# A nanobody against antibiotic biosynthesis monooxygenase

The target is an antibiotic biosynthesis monooxygenase from Acidobacteriota.

Target sequence: MCKKDTTQLVCIAEFFALNGKEQELLAVLHSLMGPTHKEPGCLRYELNQDCDDPRRITFVEKWKDRDAFDQHCATSYIKNFFDHVRPTFVERFEVKLYWEVLS

Starting nanobody, numbered sequentially along the chain: DVQLVESGGGLVQPGGSLRLSCAYSGSIYRVYRIDWYRQAPGKERELVAGIDFGSTNYADSTNYADSVKGRFTISRDSAKNTVYLQMNSLKPEDTAVYYCNAELRSEHYLAYYWGQGTQVTVSS

Computed backbone of the complex, before any changes:
Amino acid sequence: MCKKDTTQLVCIAEFFALNGKEQELLAVLHSLMGPTHKEPGCLRYELNQDCDDPRRITFVEKWKDRDAFDQHCATSYIKNFFDHVRPTFVERFEVKLYWEVLS
Amino acid sequence: DVQLVESGGGLVQPGGSLRLSCAYSGSIYRVYRIDWYRQAPGKERELVAGIDFGSTNYADSTNYADSVKGRFTISRDSAKNTVYLQMNSLKPEDTAVYYCNAELRSEHYLAYYWGQGTQVTVSS
């Protein structure tokens, strides 16, 4: 069994941009990196664009624990993104949480 | 694997009414919220009305854009997994494609999905 009971969380957040909004979405998501890296519970926060489909953009994230992830989601800049920015630029969004399988 | 099916759009004269439906099905994840947005030609999508039904301790929570308050009503039929937008006193400026947006989640999952849209045309 590869799953372990750990406090650290991995988050994979996938955004699919509305057609023609790829560059604007990428810029807005990039702007979240600075504030997020300053959060004490942020262990990893990496923005990626699919090599073939510029509309597909991901964050690969790691958080100290669930409370750190919840605190991130409650920040003003994340709330503002989802409430006011996402509808303009994002066709669909999915995030899933994982426990890291340590070697 | 969630399906969102909008219906109820059409052509209507100013002052008329339409009821839009957003039926949701097919996901193991619970739908927590449905929003209606609209997009007129050449404009960005804008929020029209929303209904949050994720709280088990409270009645559904609704919100409306200022431009539709008093004319539009959002409601839910939980038995049918359907959210309705009742649109009264329609105006030419209400002409748009109307989309529902669903928030799905579980303890370790969050997703937002759009429906395909339904056209509302208010011709004067």
């Amino acid at each position: 069994m590869c799953k372990k009971d750990t406090t650290q969380l991995v988050c994979i957040a996938e955004f699919f941009a509305l057609n023609g909004k790829e560059q604007e979405l990428l810029a807005v998501l990039h702007s979240l990196m600075g504030p997020t890296h300053k959060e004490p519970g942020c262990l990893r926060y990496e923005l990626n664009q699919d090599c073939d489909d510029p509309r597909r953009i991901t964050f690969v994230e790691k958080w100290k624990d669930r409370d750190a992830f919840d605190q991130h989601c409650a920040t003003s800049y994340i709330k503002n993104f989802f409430d006011h920015v996402r509808p303009t630029f994002v066709e669909r969004f999915e995030v899933k949480l994982y426990w890291e399988v340590l070697s | 694997d969630v399906q969102l099916v909008e219906s109820g759009g059409g052509l209507v004269q100013p002052g008329g009414s339409l009821r839009l439906s957003c039926a949701y099905s097919g996901s193991i994840y619970r739908v927590y919220r449905i929003d209606w947005y609209r997009q007129a030609p050449g404009k960005e999508r804008e929020l029209v009305a929303g209904i949050d039904f994720g709280s088990t301790n409270y009645a559904d929570s609704t919100n409306y854009a200022d431009s539709v308050k008093g004319r539009f009503t959002i409601s839910r039929d939980s038995a049918k997994n359907t959210v309705y937008l009742q649109m009264n006193s329609l105006k030419p400026e209400d002409t748009a494609v109307y989309y529902c947006n669903a928030e799905l989640r579980s303890e370790h999952y969050l997703a937002y999905y759009w429906g395909q849209g339904t056209q509302v045309t208010v011709s004067s």

All structures and outcomes here are computed predictions, untested by experiment.

## Tryptophan in place of Leu110, aspartate in place of Tyr112

The predicted outcome of these CDR3 replacements is a large improvement in target engagement. Both positions keep their backbone hydrogen bonds to a target strand, at Val95 and Phe93 respectively. Trp110 lies against target Phe93 and takes over Tyr112's contact with target Phe82, while Asp112 sits by target Arg92 and Phe93. The broad indole plausibly suits the two phenylalanines, though neither replacement is tested alone. This mutant becomes the template, the best design so far, on which further mutants are built.

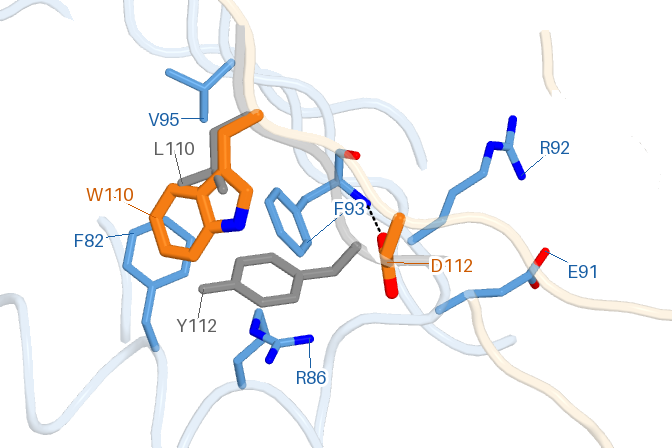
Trp110 and Asp112 near target Phe82, Arg92 and Phe93, with old side chains gray, new ones orange and target residues blue. Only one of the repeated predictions is pictured each time, with dashes for its possible hydrogen bonds; the discussion ignores those that don't recur across predictions.

## Isoleucine in place of Tyr29, serine in place of Tyr109

With this pair on the binder, predicted affinity roughly matches that of the template, which is kept. Ile29 in CDR1 loses a hydrogen bond to target Lys96, and Ser109 gives up the tyrosine's hold on target Glu94 and Lys96. Those contacts may be dispensable, or offset by new salt bridges from binder Glu44 and Glu103 to target Lys21 and Arg86.

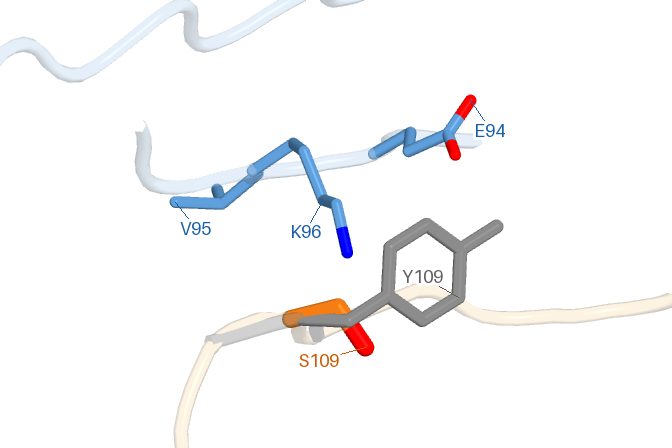
Serine in place of Tyr109, beside target Glu94 and Lys96.

## Glutamate in place of His108, tryptophan in place of Asp112

In silico, this mutant's affinity declines sharply relative to the template. Glu108 preserves the backbone pairing with target Leu97, and Trp112 reaches target Arg86, Pro87 and Val90 while leaving Arg92. The contacts do not readily explain the loss.

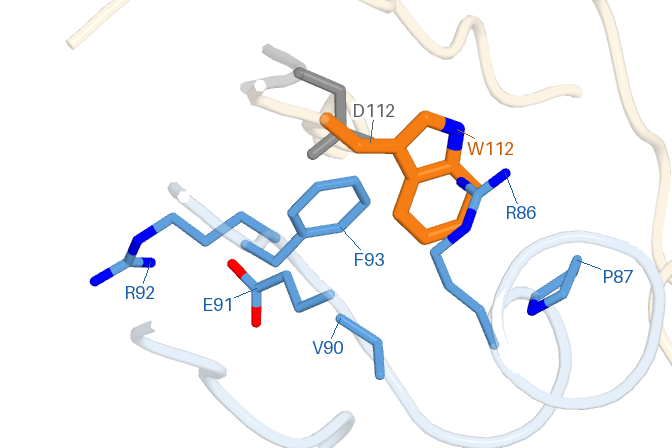
Tryptophan in place of Asp112, near target Arg86, Pro87 and Phe93.

## Phenylalanine in place of Ala111, proline in place of Asp112

Binding after these replacements is predicted to be far weaker. In the template, Ala111 rests on target Glu94 and Asp112 pairs with the backbone of target Phe93. The mutant cannot be placed reliably, but proline lacks an amide hydrogen and could disrupt that pairing.

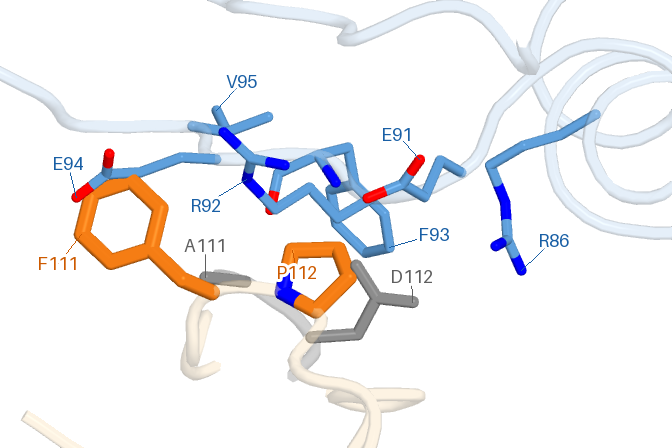
Phe111 and Pro112 laid onto the template's pose, near target Phe93 and Glu94.

## Lysine in place of Glu107, glycine in place of Tyr109, leucine in place of Tyr113

The computed outcome for target engagement is a loss. Lys107 keeps the backbone hydrogen bond to target Arg66 but brings a like charge toward it. Gly109 sheds the ring's contacts with target Glu94 and Lys96, and Leu113 loses a marginal touch on that glutamate. Charge repulsion or a floppier loop could be responsible.

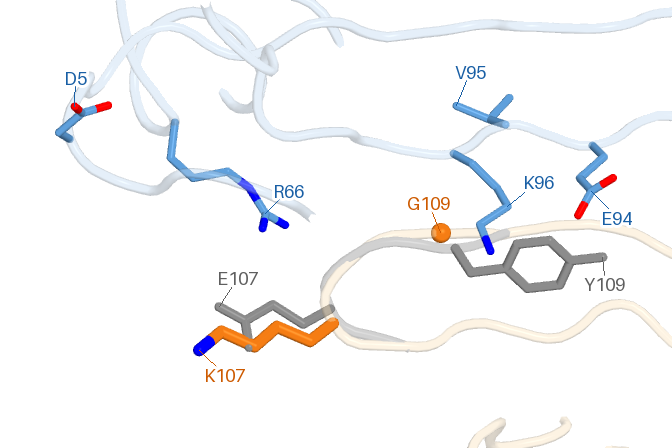
Lys107 and Gly109 with target Arg66, Glu94 and Lys96.

## Glycine in place of Tyr109, asparagine in place of Asp112

With these two on the binder, modelled affinity falls far below the template's. Gly109 again only grazes the target strand. Asn112 keeps the backbone pairing with target Phe93 but loses aspartate's additional hydrogen bond there and its contact with target Arg92, where a negative charge may have helped.

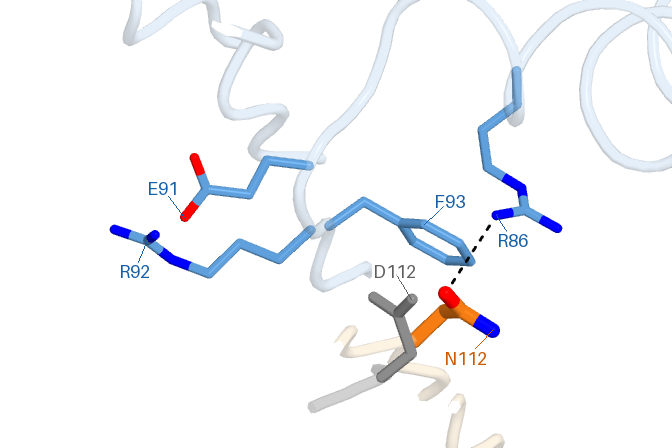
Asparagine in place of Asp112, beside target Arg92 and Phe93.

## Valine in place of both Tyr109 and Asp112

In silico, the double valine mutant's affinity drops steeply from the template's. Val109 touches target Lys96 but no longer Glu94, and Val112 holds target Phe93 but not Arg92. Valine's general preference for strands apparently does not compensate.

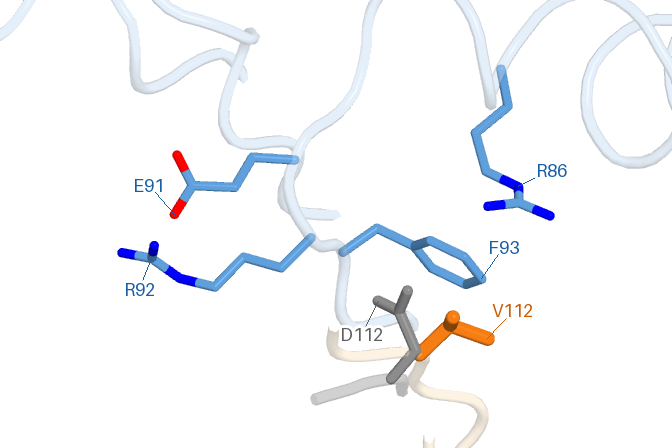
Valine in place of Asp112, beside target Arg92 and Phe93.

## Threonine in place of Trp110, tyrosine in place of Asp112

Binding after this pair is expected to be much weaker, and no dependable pose emerges. Threonine is probably too small to cover target Phe82 and Phe93 as Trp110 does, and restoring the original Tyr112 does not rescue the mutant.

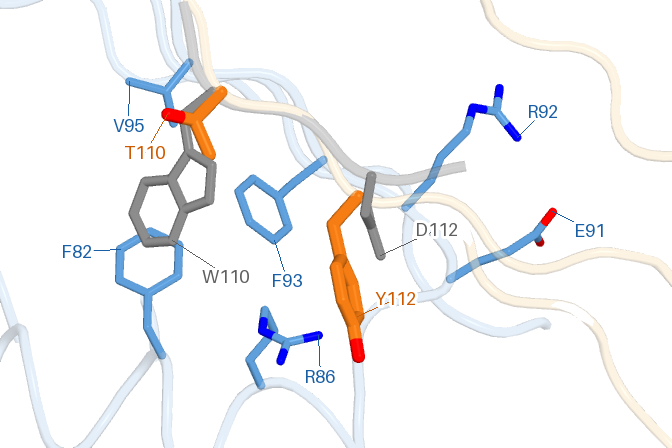
Thr110 and Tyr112 with target Phe82, Arg86 and Phe93.

## Aspartate in place of Glu107, asparagine in place of Ala111, leucine in place of Asp112

The predicted outcome for engagement is an improvement, making this mutant the template. Asp107 adds a salt bridge to target Arg66, while Asn111 loosens the contact with target Glu94. Leu112 gives up the hydrogen bonds to target Phe93 but nestles against that ring and target Arg86 and Arg92, whose aliphatic stems may suit it. The pose shifts, letting binder Asp35 form a salt bridge with target Arg86 and binder Arg33 bond to the backbone of target Asp83. No single replacement can be credited.

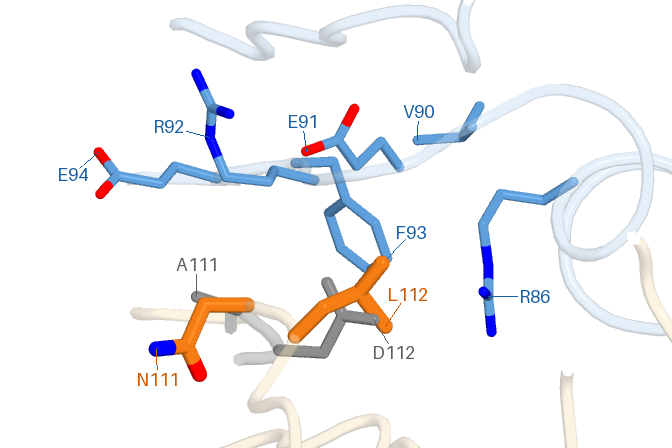
Asn111 and Leu112 among target Arg86, Arg92, Phe93 and Glu94.

## Glutamate in place of Asp107, methionine in place of Leu112

With these longer side chains on the binder, computed affinity decreases greatly from the new template. Glu107 loses the salt bridge to target Arg66, and Met112 regains backbone pairing with target Phe93 but leaves Arg92. Binder Arg33 and Asp35 also lose their new contacts, suggesting that these CDR3 positions influence how CDR1 meets the target.

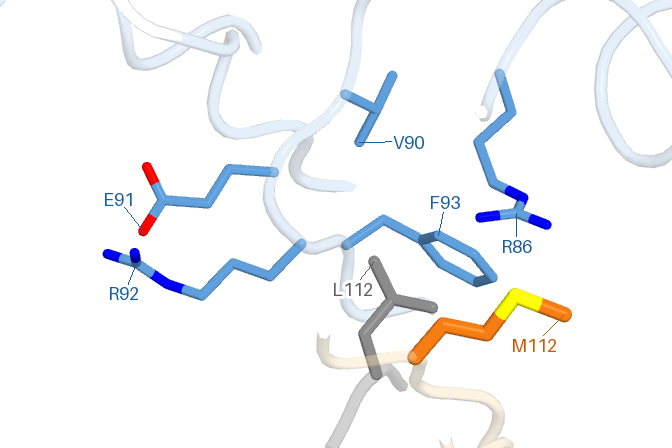
Methionine in place of Leu112, near target Arg86, Arg92 and Phe93.

## Asparagine in place of Asp52, leucine in place of Tyr109

In silico, this mutant's affinity improves over the template, and both replacements carry forward. Asn52 in CDR2 removes a negative charge close to target Asp83. Leu109 still lies across target Glu94 and Lys96, without tyrosine's hydrogen bond. Relief of repulsion is a plausible cause, although the leucine may contribute.

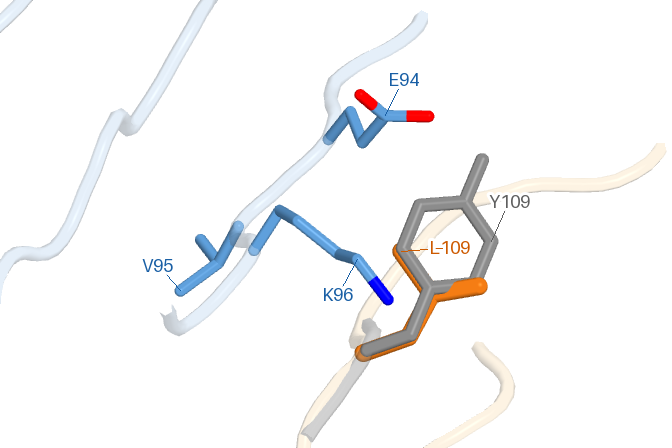
Leucine in place of Tyr109, beside target Glu94 and Lys96.

## Glycine in place of Arg33, leucine in place of Trp110

Binding after these replacements is modelled as far weaker, with no trustworthy pose. In the template, Arg33 bonds to the backbone of target Asp83, and Trp110 spans target Cys73, Phe82, Phe93 and Val95. Leucine probably fills that hydrophobic patch less well, and glycine has no side chain to offer a bond.

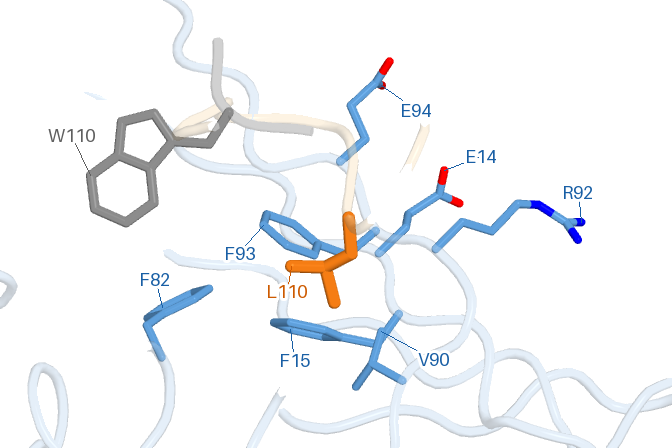
Leucine in place of Trp110, laid onto the template's pose near target Phe82 and Phe93.

## Phenylalanine in place of Tyr32, isoleucine in place of Arg33

The predicted outcome of this CDR1 pair is a large loss of engagement. The mutant's placement is uncertain, but it lacks the hydroxyl and guanidinium groups of two residues that hydrogen-bond to target Asp83. Since CDR3 is unchanged, CDR1 appears to matter in its own right.

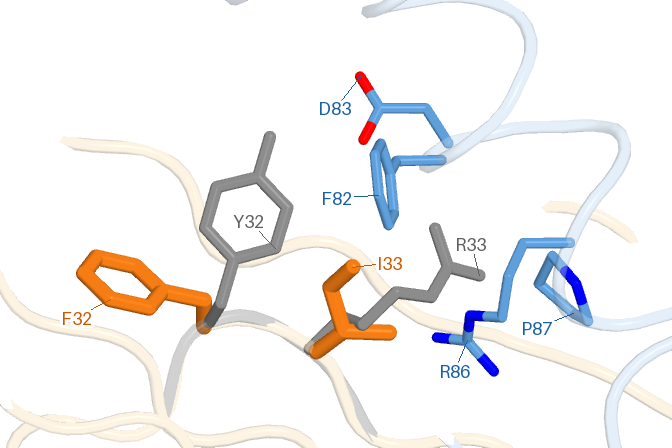
Phe32 and Ile33 laid onto the template's pose, near target Asp83 and Arg86.

## Glutamine in place of Glu103, tyrosine in place of Asp107

With these on the binder, expected affinity sinks well below the template's, and the pose is unresolved. Neutral glutamine cannot reproduce Glu103's salt bridge to target Arg86. Tyrosine may also be too bulky where Asp107 makes a backbone hydrogen bond to target Arg66.

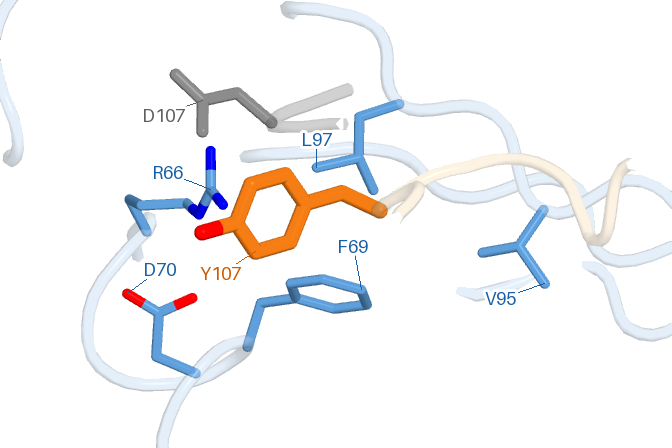
Tyrosine in place of Asp107, laid onto the template's pose near target Arg66, Phe69 and Asp70.

## Glycine in place of Asp107, glutamate in place of Leu112

In silico, this mutant's affinity declines heavily against the template, and no convincing complex forms. Glycine may loosen the loop by target Arg66. Glutamate replaces leucine's nonpolar surface against target Phe93, a cost the nearby target arginines may not repay.

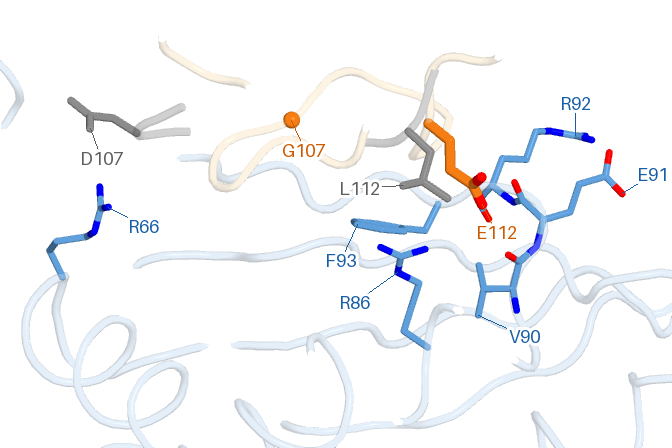
Gly107 and Glu112 laid onto the template's pose, with target Arg66, Arg86 and Phe93.

## Leucine in place of Tyr32, isoleucine in place of Asn52, valine in place of Leu112

Binding after all three is predicted to be weaker. Leu32 loses the hydrogen bond to target Asp83, and Ile52 sets a nonpolar group against that acid. Target Arg86 loses both its contact with binder position 112 and its salt bridge to binder Asp35. The target's charged helix seems less well matched.

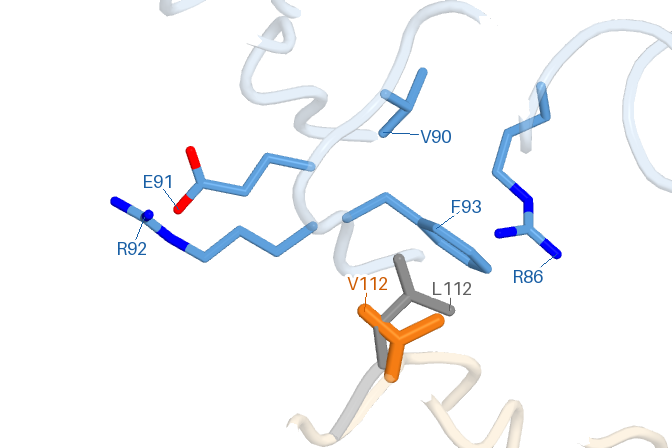
Valine in place of Leu112, near target Arg86, Arg92 and Phe93.

## Histidine in place of Asn101, serine in place of Trp110, alanine in place of Leu112

The computed outcome for engagement is a large loss, with no reliable pose. Asn101 only brushes target Arg86, whereas Trp110 and Leu112 both cover target Phe93. Shrinking those two is the likelier cause, though histidine's effect is not separated.

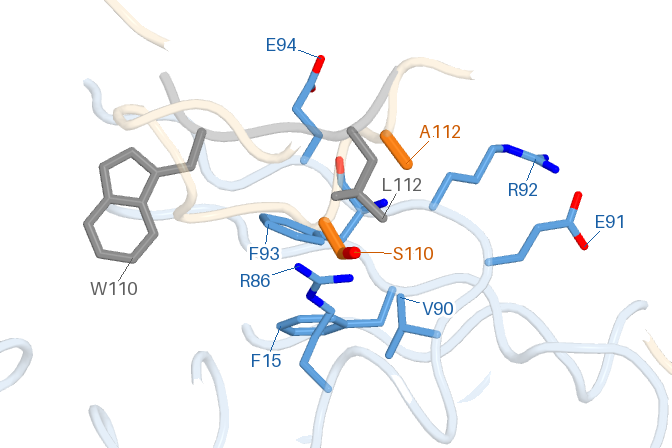
Ser110 and Ala112 laid onto the template's pose, near target Arg86, Arg92 and Phe93.

## The final design and what the target favors

The best design, predicted to bind far better than the start, carries Asn52, Asp107, Leu109, Trp110, Asn111 and Leu112.

Final sequence: DVQLVESGGGLVQPGGSLRLSCAYSGSIYRVYRIDWYRQAPGKERELVAGINFGSTNYADSTNYADSVKGRFTISRDSAKNTVYLQMNSLKPEDTAVYYCNAELRSDHLWNLYWGQGTQVTVSS

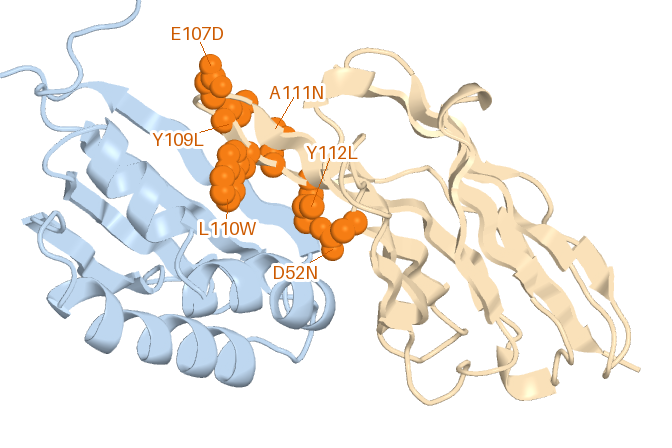
The final complex, with the target pale blue, the binder pale orange and side chains that differ from the start as orange spheres.

The predictions favor a CDR3 running along the target strand, with binder positions 108 and 110 making backbone bonds to target Leu97 and Val95. They favor a large aromatic at 110 against target Phe82 and Phe93 and, in the final pose, leucine at 112 together with aspartate at 107. Position 109 is more tolerant, accepting tyrosine, leucine or serine in the combinations tried.

Along the target helix, they favor polar partners: binder Tyr32 and Arg33 bonding to target Asp83, neutral binder Asn52 nearby, and binder Asp35 and Glu103 pairing with target Arg86. They disfavor shrinking position 110, proline in the paired stretch, glycine at 107 or 109, and stripping polar groups from CDR1. Every mutant combines replacements, so each single-position preference remains an inference.